Q: The target is the Co2+/Mg2+ efflux protein ApaG from Flavobacteriales.

Target sequence: MESAITSGVKVTVNTRYMQEQSEPGKGAFLFAYDVFITNNNLYPVQLLSRHWIIYDSLFPKREIRGEGVVGEKPIIEPGETFRYQSFCDLHSSIGWMQGEYLFRVDGNQQLLEVTIPKFELMLPEQMN

Starting nanobody, numbered sequentially: QVQLQESGGGLVQAGGSLRLSCAASGRSISGYPMGWFRQAPGKEREFVAAIFVSGVLTYDADSVKGRFAISRDNAKNTVYLQMNSLKPEDTAVYYCAATTDPGNLGKAKAYDYWGQGTQVTVSS

Predicted complex (target, then binder):
Amino acid sequence: MESAITSGVKVTVNTRYMQEQSEPGKGAFLFAYDVFITNNNLYPVQLLSRHWIIYDSLFPKREIRGEGVVGEKPIIEPGETFRYQSFCDLHSSIGWMQGEYLFRVDGNQQLLEVTIPKFELMLPEQMN
Amino acid sequence: QVQLQESGGGLVQAGGSLRLSCAASGRSISGYPMGWFRQAPGKEREFVAAIFVSGVLTYDADSVKGRFAISRDNAKNTVYLQMNSLKPEDTAVYYCAATTDPGNLGKAKAYDYWGQGTQVTVSS
């Protein structure tokens, strides 16, 4: 579990290796990541976009940008937590992800760049 | 930007086969999970199949499971949909799509880039 706070927005990430859905003998390692985004501000914020950097230890990094998350641009009310799950497949058994979200303060044009903490993607036996 | 162009559609008899291609340009698709969707006249766009970045892990809609197979060739910057045992209810415009967020591969709104579509018509 990794966490970061930026401009009153807390991002927490948990990861799981998806053993049954992976094909290690074919170089396919699937990871799930659960993201928890808590708005500690007194005003609502809306998630607009995401930027991910994905490191696959034996391969070139991937840089990804997209609108929203999982097809949504949630408005997170003061004190509320938005949760979503997504997936990342790697060619290697170890790597990591990091990035940022872009939020807008609901009701005006102020933008917040919110850090997504670096988190590792690795098999359970490699977590010793 | 990723630009996607489908091809390989056409008219085919029930029980027949077609292979759709989705050629990408502007950027490599090697970092993108990819999907196929279809839309029949008067119906909403529905999920058909998706493939992760590795090219190994796939997910298929129940309606096409065992009949359709998605694949990718990153060297050719192309995604394929092999369609076998075609039925009249498979008649639709087929769209290729790319996402950066595979948390909901079965939902069209989770995809960032879309092709123009290719018509598949299955006669009885």
């Amino acid at each position: 579990m990794e966490s970061a706070i930026t401009s009153g927005v807390k991002v927490t990430v948990n990861t799981r290796y998806m053993q049954e859905q992976s094909e290690p003998g074919k170089g396919a390692f699937l990871f799930a990541y659960d993201v928890f985004i808590t708005n500690n501000n007194l005003y609502p914020v809306q998630l607009l976009s995401r930027h991910w950097i994905i490191y696959d230890s034996l391969f070139p990094k991937r840089e990804i940008r997209g609108e929203g998350v999982v097809g949504e641009k949630p408005i997170i009310e003061p004190g509320e937590t938005f949760r979503y799950q997504s997936f990342c497949d790697l060619h290697s058994s170890i790597g990591w992800m990091q990035g940022e979200y872009l939020f807008r303060v609901d009701g005006n044009q102020q933008l917040l760049e919110v850090t997504i903490p670096k988190f590792e993607l690795m098999l359970p036996e490699q977590m010793n | 930007q990723v630009q996607l162009q489908e091809s390989g559609g056409g008219l085919v008899q029930a029980g027949g086969s077609l292979r759709l291609s989705c050629a990408a340009s502007g950027r490599s698709i090697s970092g993108y999970p990819m999907g196929w969707f279809r839309q029949a006249p008067g119906k909403e766009r529905e999920f058909v199949a998706a493939i992760f970045v590795s090219g190994v892990l796939t997910y298929d809609a129940d309606s096409v499971k065992g009949r359709f197979a998605i694949s990718r060739d990153n060297a050719k910057n192309t995604v394929y949909l092999q369609m076998n045992s075609l039925k009249p209810e498979d008649t639709a415009v087929y769209y290729c799509a790319a996402t950066t967020d595979p948390g909901n591969l079965g939902k069209a709104k989770a995809y960032d880039y879309w092709g123009q579509g290719t018509q598949v018509t299955v006669s009885s």

A: All structures and binding effects here are inferred by computation, not observed in experiments.

Q: What does P102N do in the binder's CDR3?

A: Computed binding goes down sharply. Proline rests against target F87. Asparagine keeps that contact and adds hydrogen bonds to target S86 and F87, but binder F52 loses touch with F87. The rigid proline may hold the loop in a useful shape. The starting design remains the template, the best so far and the base for the next swap.

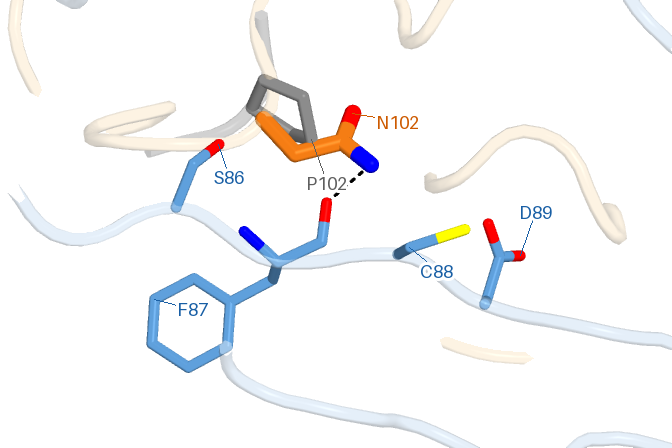
P102N beside target S86, F87 and D89, with the old side chain gray, the new one orange and target residues blue. The close-ups each come from a single predicted structure, whose polar contacts are dashed; a bond that most other predictions lack is treated as absent in the text.

Q: And S54T, in CDR2?

A: It is expected to help, and becomes the template. Threonine keeps both of serine's hydrogen bonds to target D89, while also nestling against target A28, D89, L90 and H91. Its extra methyl group probably fills space without sacrificing the hydroxyl.

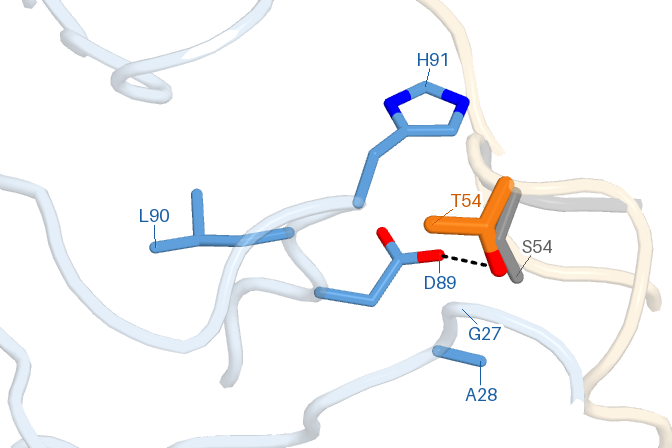
S54T among target A28, D89, L90 and H91.

Q: How does P102N fare with T54 in place?

A: It ranks lower again and is dropped. Asparagine still touches target F87 and hydrogen-bonds to S86 and the F87 backbone. Added bonds apparently do not make up for losing the proline ring.

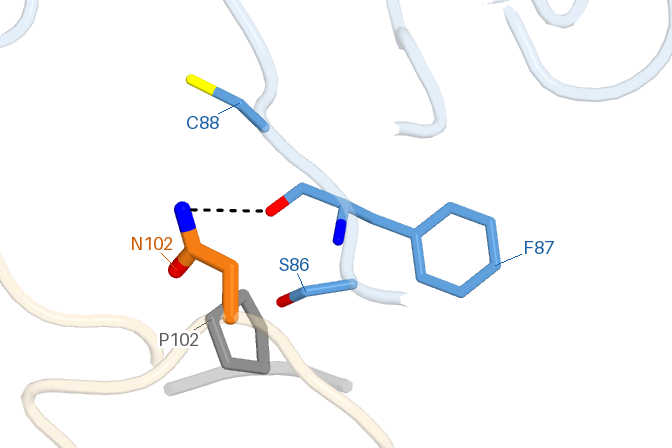
P102N next to target S86, F87 and C88.

Q: What about F52S in CDR2?

A: This swap is expected to hurt badly. Phenylalanine lies against target L30, F87 and D89, whereas serine offers only a hydrogen bond to D89. Binder L57 also loses target S22. A small polar group likely leaves the hydrophobic L30 and F87 patch uncovered, so F52 stays.

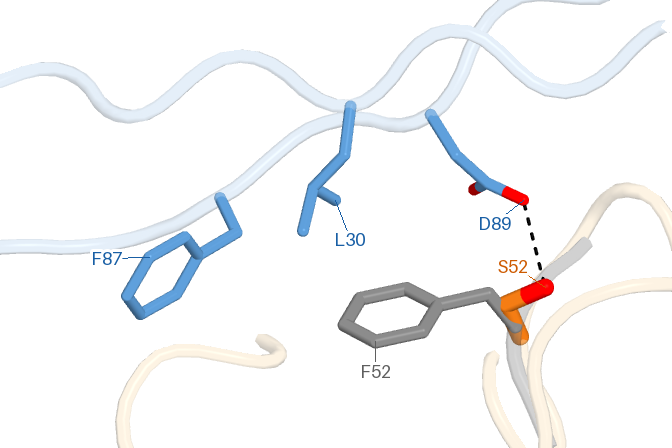
F52S facing target L30, F87 and D89.

Q: What happens with D101A in CDR3?

A: Computed binding goes down. Aspartate forms a salt bridge with target R50 and hydrogen-bonds to target S86 and the V70 backbone. Alanine only grazes all three. The carboxylate seems to tie these sites together as a methyl group cannot, and the template keeps it.

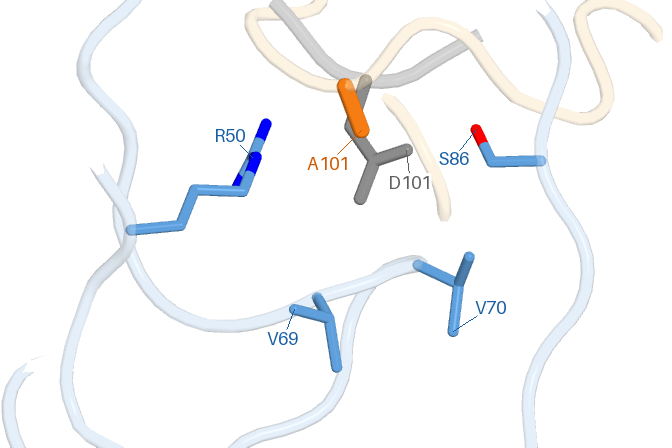
D101A near target R50, V70 and S86.

Q: How does V53E do in CDR2?

A: It ranks below the template. Valine leans on target R62, and its backbone hydrogen-bonds to target D89. Glutamate keeps both contacts and adds a salt bridge to R62, but brings negative charge close to D89. That repulsion may outweigh the new pairing, and V53 is retained.

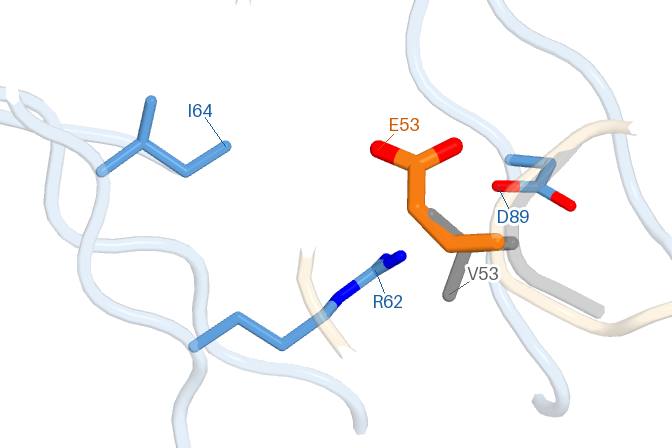
V53E with target R62, I64 and D89.

Q: What comes of D101L + P102G?

A: The pair is expected to hurt and is discarded. Leucine touches target R50 and W52, with backbone hydrogen bonds to target Y33 and S86, but gives up the salt bridge and the bond to V70. Glycine hardly reaches target F87, where proline sat. Lost charge, a looser loop or both could be responsible.

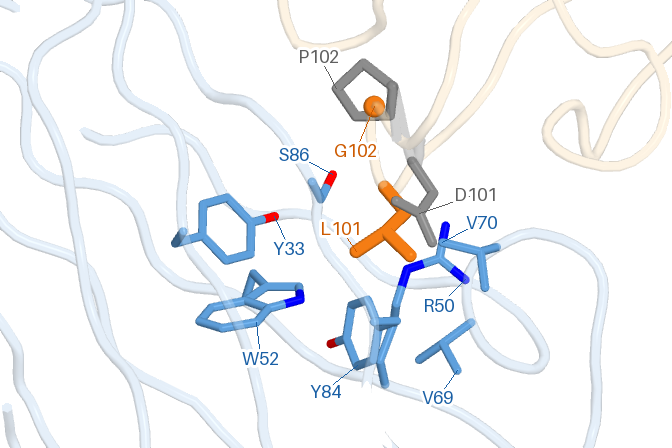
D101L + P102G amid target Y33, R50, W52, V70 and S86.

Q: And G31Q + K107S?

A: Computed binding goes up, and both swaps join the template. In CDR1, glycine only brushes target R62 and I64, while glutamine settles against R62 and hydrogen-bonds to the target E63 backbone. Neither residue at CDR3 position 107 has a steady target contact, and binder P102 eases off F87. Glutamine's reach is a plausible cause, but the two effects cannot be separated.

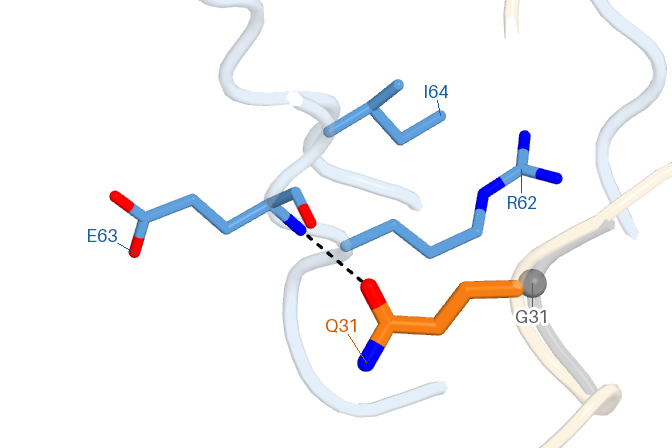
G31Q alongside target R62, E63 and I64.

Q: What does Q31N change?

A: The ranking holds about level, so Q31 stays. The shorter asparagine still meets target R62 but loses the bond to E63, and binder D101 slips off target V69. The E63 bond therefore looks dispensable.

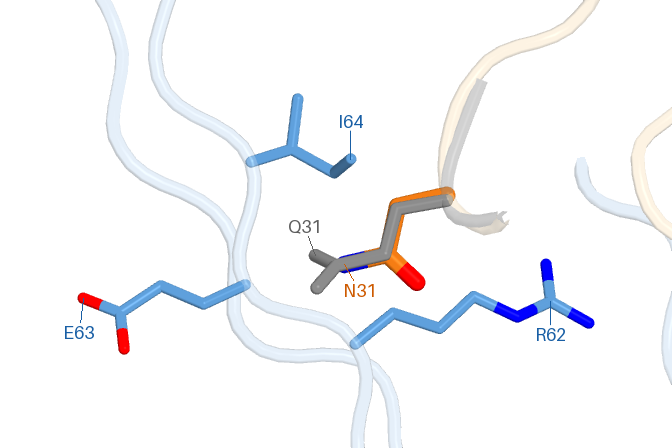
Q31N by target R62, E63 and I64.

Q: What about L105A + A110S in CDR3?

A: They rank lower and are left out. Neither original residue steadily touches the target, nor does A105, and S110 only skims target V70 and G71. Binder D112 even gains a salt bridge to target R50. The contacts do not explain the drop.

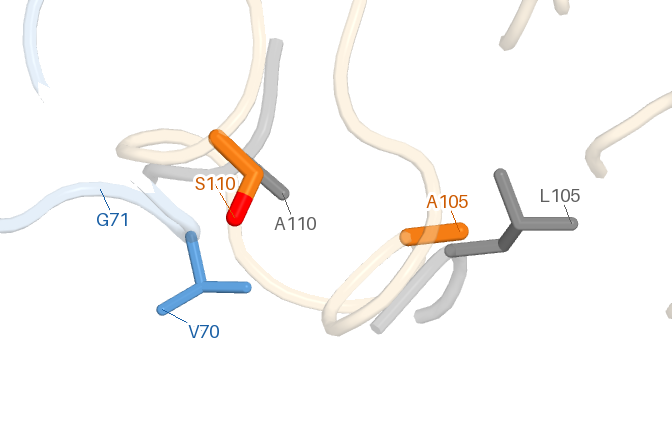
L105A + A110S, with target V70 and G71.

Q: How does Q31N + T100S turn out?

A: Computed binding is essentially unchanged, as is the template. N31 again keeps target R62 and loses E63. In CDR3, serine preserves threonine's side-chain hydrogen bond to target R50 and its contact with I64, trading a backbone bond to R50 for a bond to the target R65 backbone. Either small hydroxyl residue seems to serve.

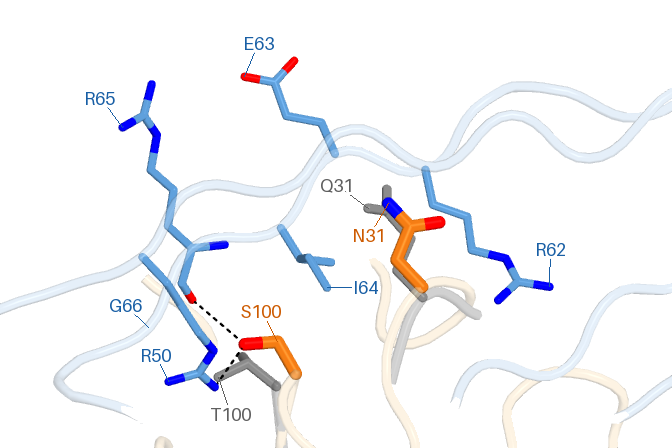
Q31N + T100S along target R50, R62, E63, I64 and R65.

Q: What is the effect of L57V + P102I + K109R?

A: Together they rank far lower and are set aside. In CDR2, leucine spans target S22, E23, A28 and L30, a surface the shorter valine scarcely reaches. CDR3 positions 102 and 109 make only faint contact before and after. Binder D101 loses its salt bridge to target R50, though D112 gains one. Lost leucine packing and a disturbed CDR3 may both contribute.

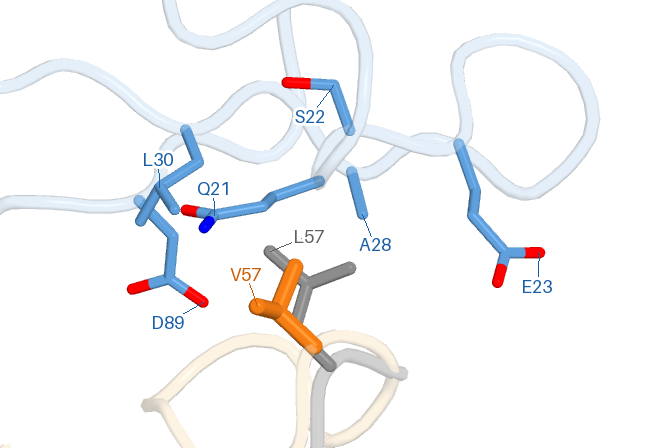
L57V opposite target Q21, S22, E23, A28 and L30.

Q: And P102T + Y113F in CDR3?

A: Computed binding goes down, so neither is kept. Where proline lightly touches target S86 and F87, threonine hydrogen-bonds to both, but binder D101 loses target V69. Position 113 has no steady target contact either way. The result fits a shaping role for proline, although Y113F may share the blame.

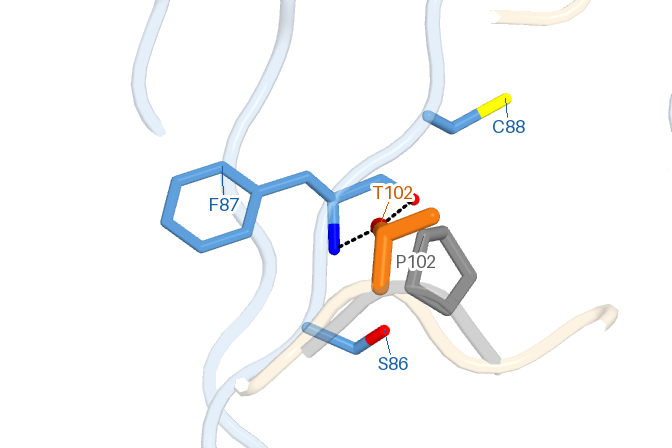
P102T beside target S86, F87 and C88.

Q: What happens with F52V + L57M + K109H?

A: The combination is expected to hurt greatly, and the template stands. Valine keeps target D89 but loses phenylalanine's hold on L30 and F87. Methionine touches target Q21 and L30, giving up leucine's S22, E23 and A28. Histidine sits closer to target G71 than lysine does. Binder Q31, V53 and T54 each lose a contact too. Weakened CDR2 packing is a likely cause, though no swap is isolated.

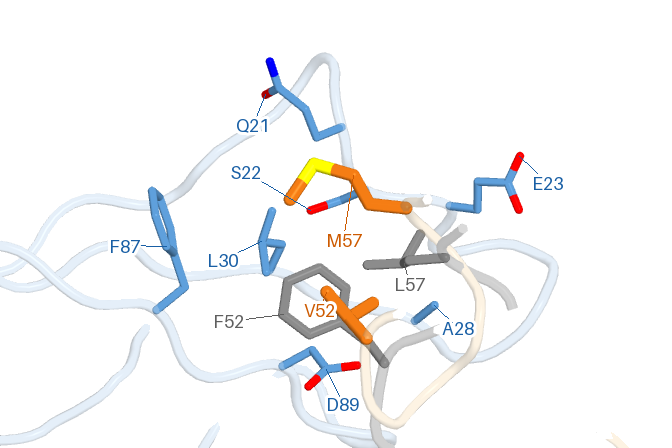
F52V + L57M against target Q21, S22, E23, A28, L30, F87 and D89.

Q: How does Q31N + P33T + D112E fare?

A: It ranks higher and becomes the template. N31 keeps target R62 without the E63 bond, and CDR1 position 33 has no steady target contact before or after. In CDR3, glutamate forms a salt bridge with target R50, which aspartate only grazes in the previous template. Binder P102 and K109 close in on target F87 and G71, while T54 loses A28 and T100 its backbone bond to R50. Glutamate's length may help, but D112 makes the same bridge in several lower-ranked designs, and P33T could matter indirectly.

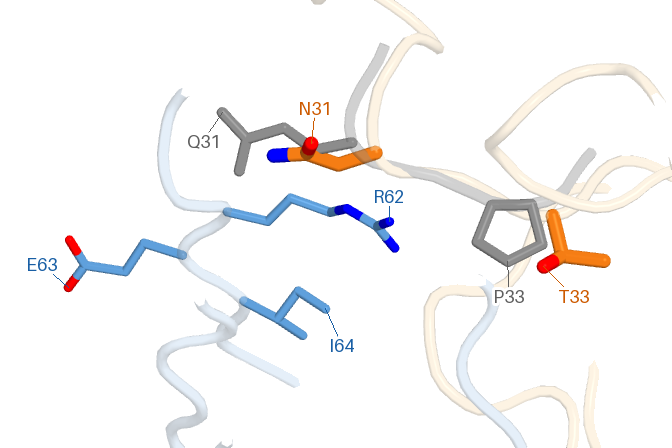
Q31N + P33T, with target R62, E63 and I64.

Q: Which design is best overall?

A: That last one, carrying G31N + P33T + S54T + K107S + D112E relative to the start. It ranks far higher than the starting nanobody, and its interface is predicted with confidence.

Final sequence: QVQLQESGGGLVQAGGSLRLSCAASGRSISNYTMGWFRQAPGKEREFVAAIFVTGVLTYDADSVKGRFAISRDNAKNTVYLQMNSLKPEDTAVYYCAATTDPGNLGSAKAYEYWGQGTQVTVSS

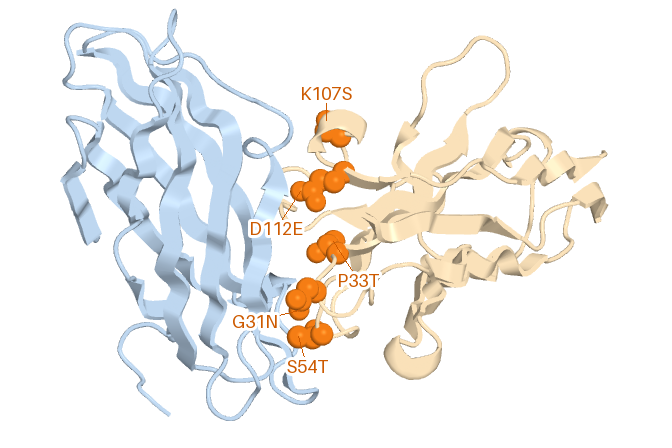
The final complex, with the target pale blue, the binder pale orange and side chains that differ from the start as orange spheres.

Q: What does this target want from a binder?

A: In CDR2, the predictions favor an aromatic residue at 52 over target L30 and F87, leucine at 57 along target S22, E23, A28 and L30, and threonine at 54 to both bond with and pack around target D89. Position 53 does better as a neutral valine, and V56 covers target E23, K26 and A28.

In CDR3, they favor aspartate at 101 facing target R50, a small hydroxyl residue at 100 and proline at 102. The best design also offers R50 a second acid, E112, and places an amide side chain at CDR1 position 31 against target R62, though both arrive with other swaps.

The predictions argue against shrinking F52, removing the charge at 101, putting an acid near target D89, or trading P102 for extra hydrogen bonds. Replacing L57 also looks risky, although it is only tried in combination.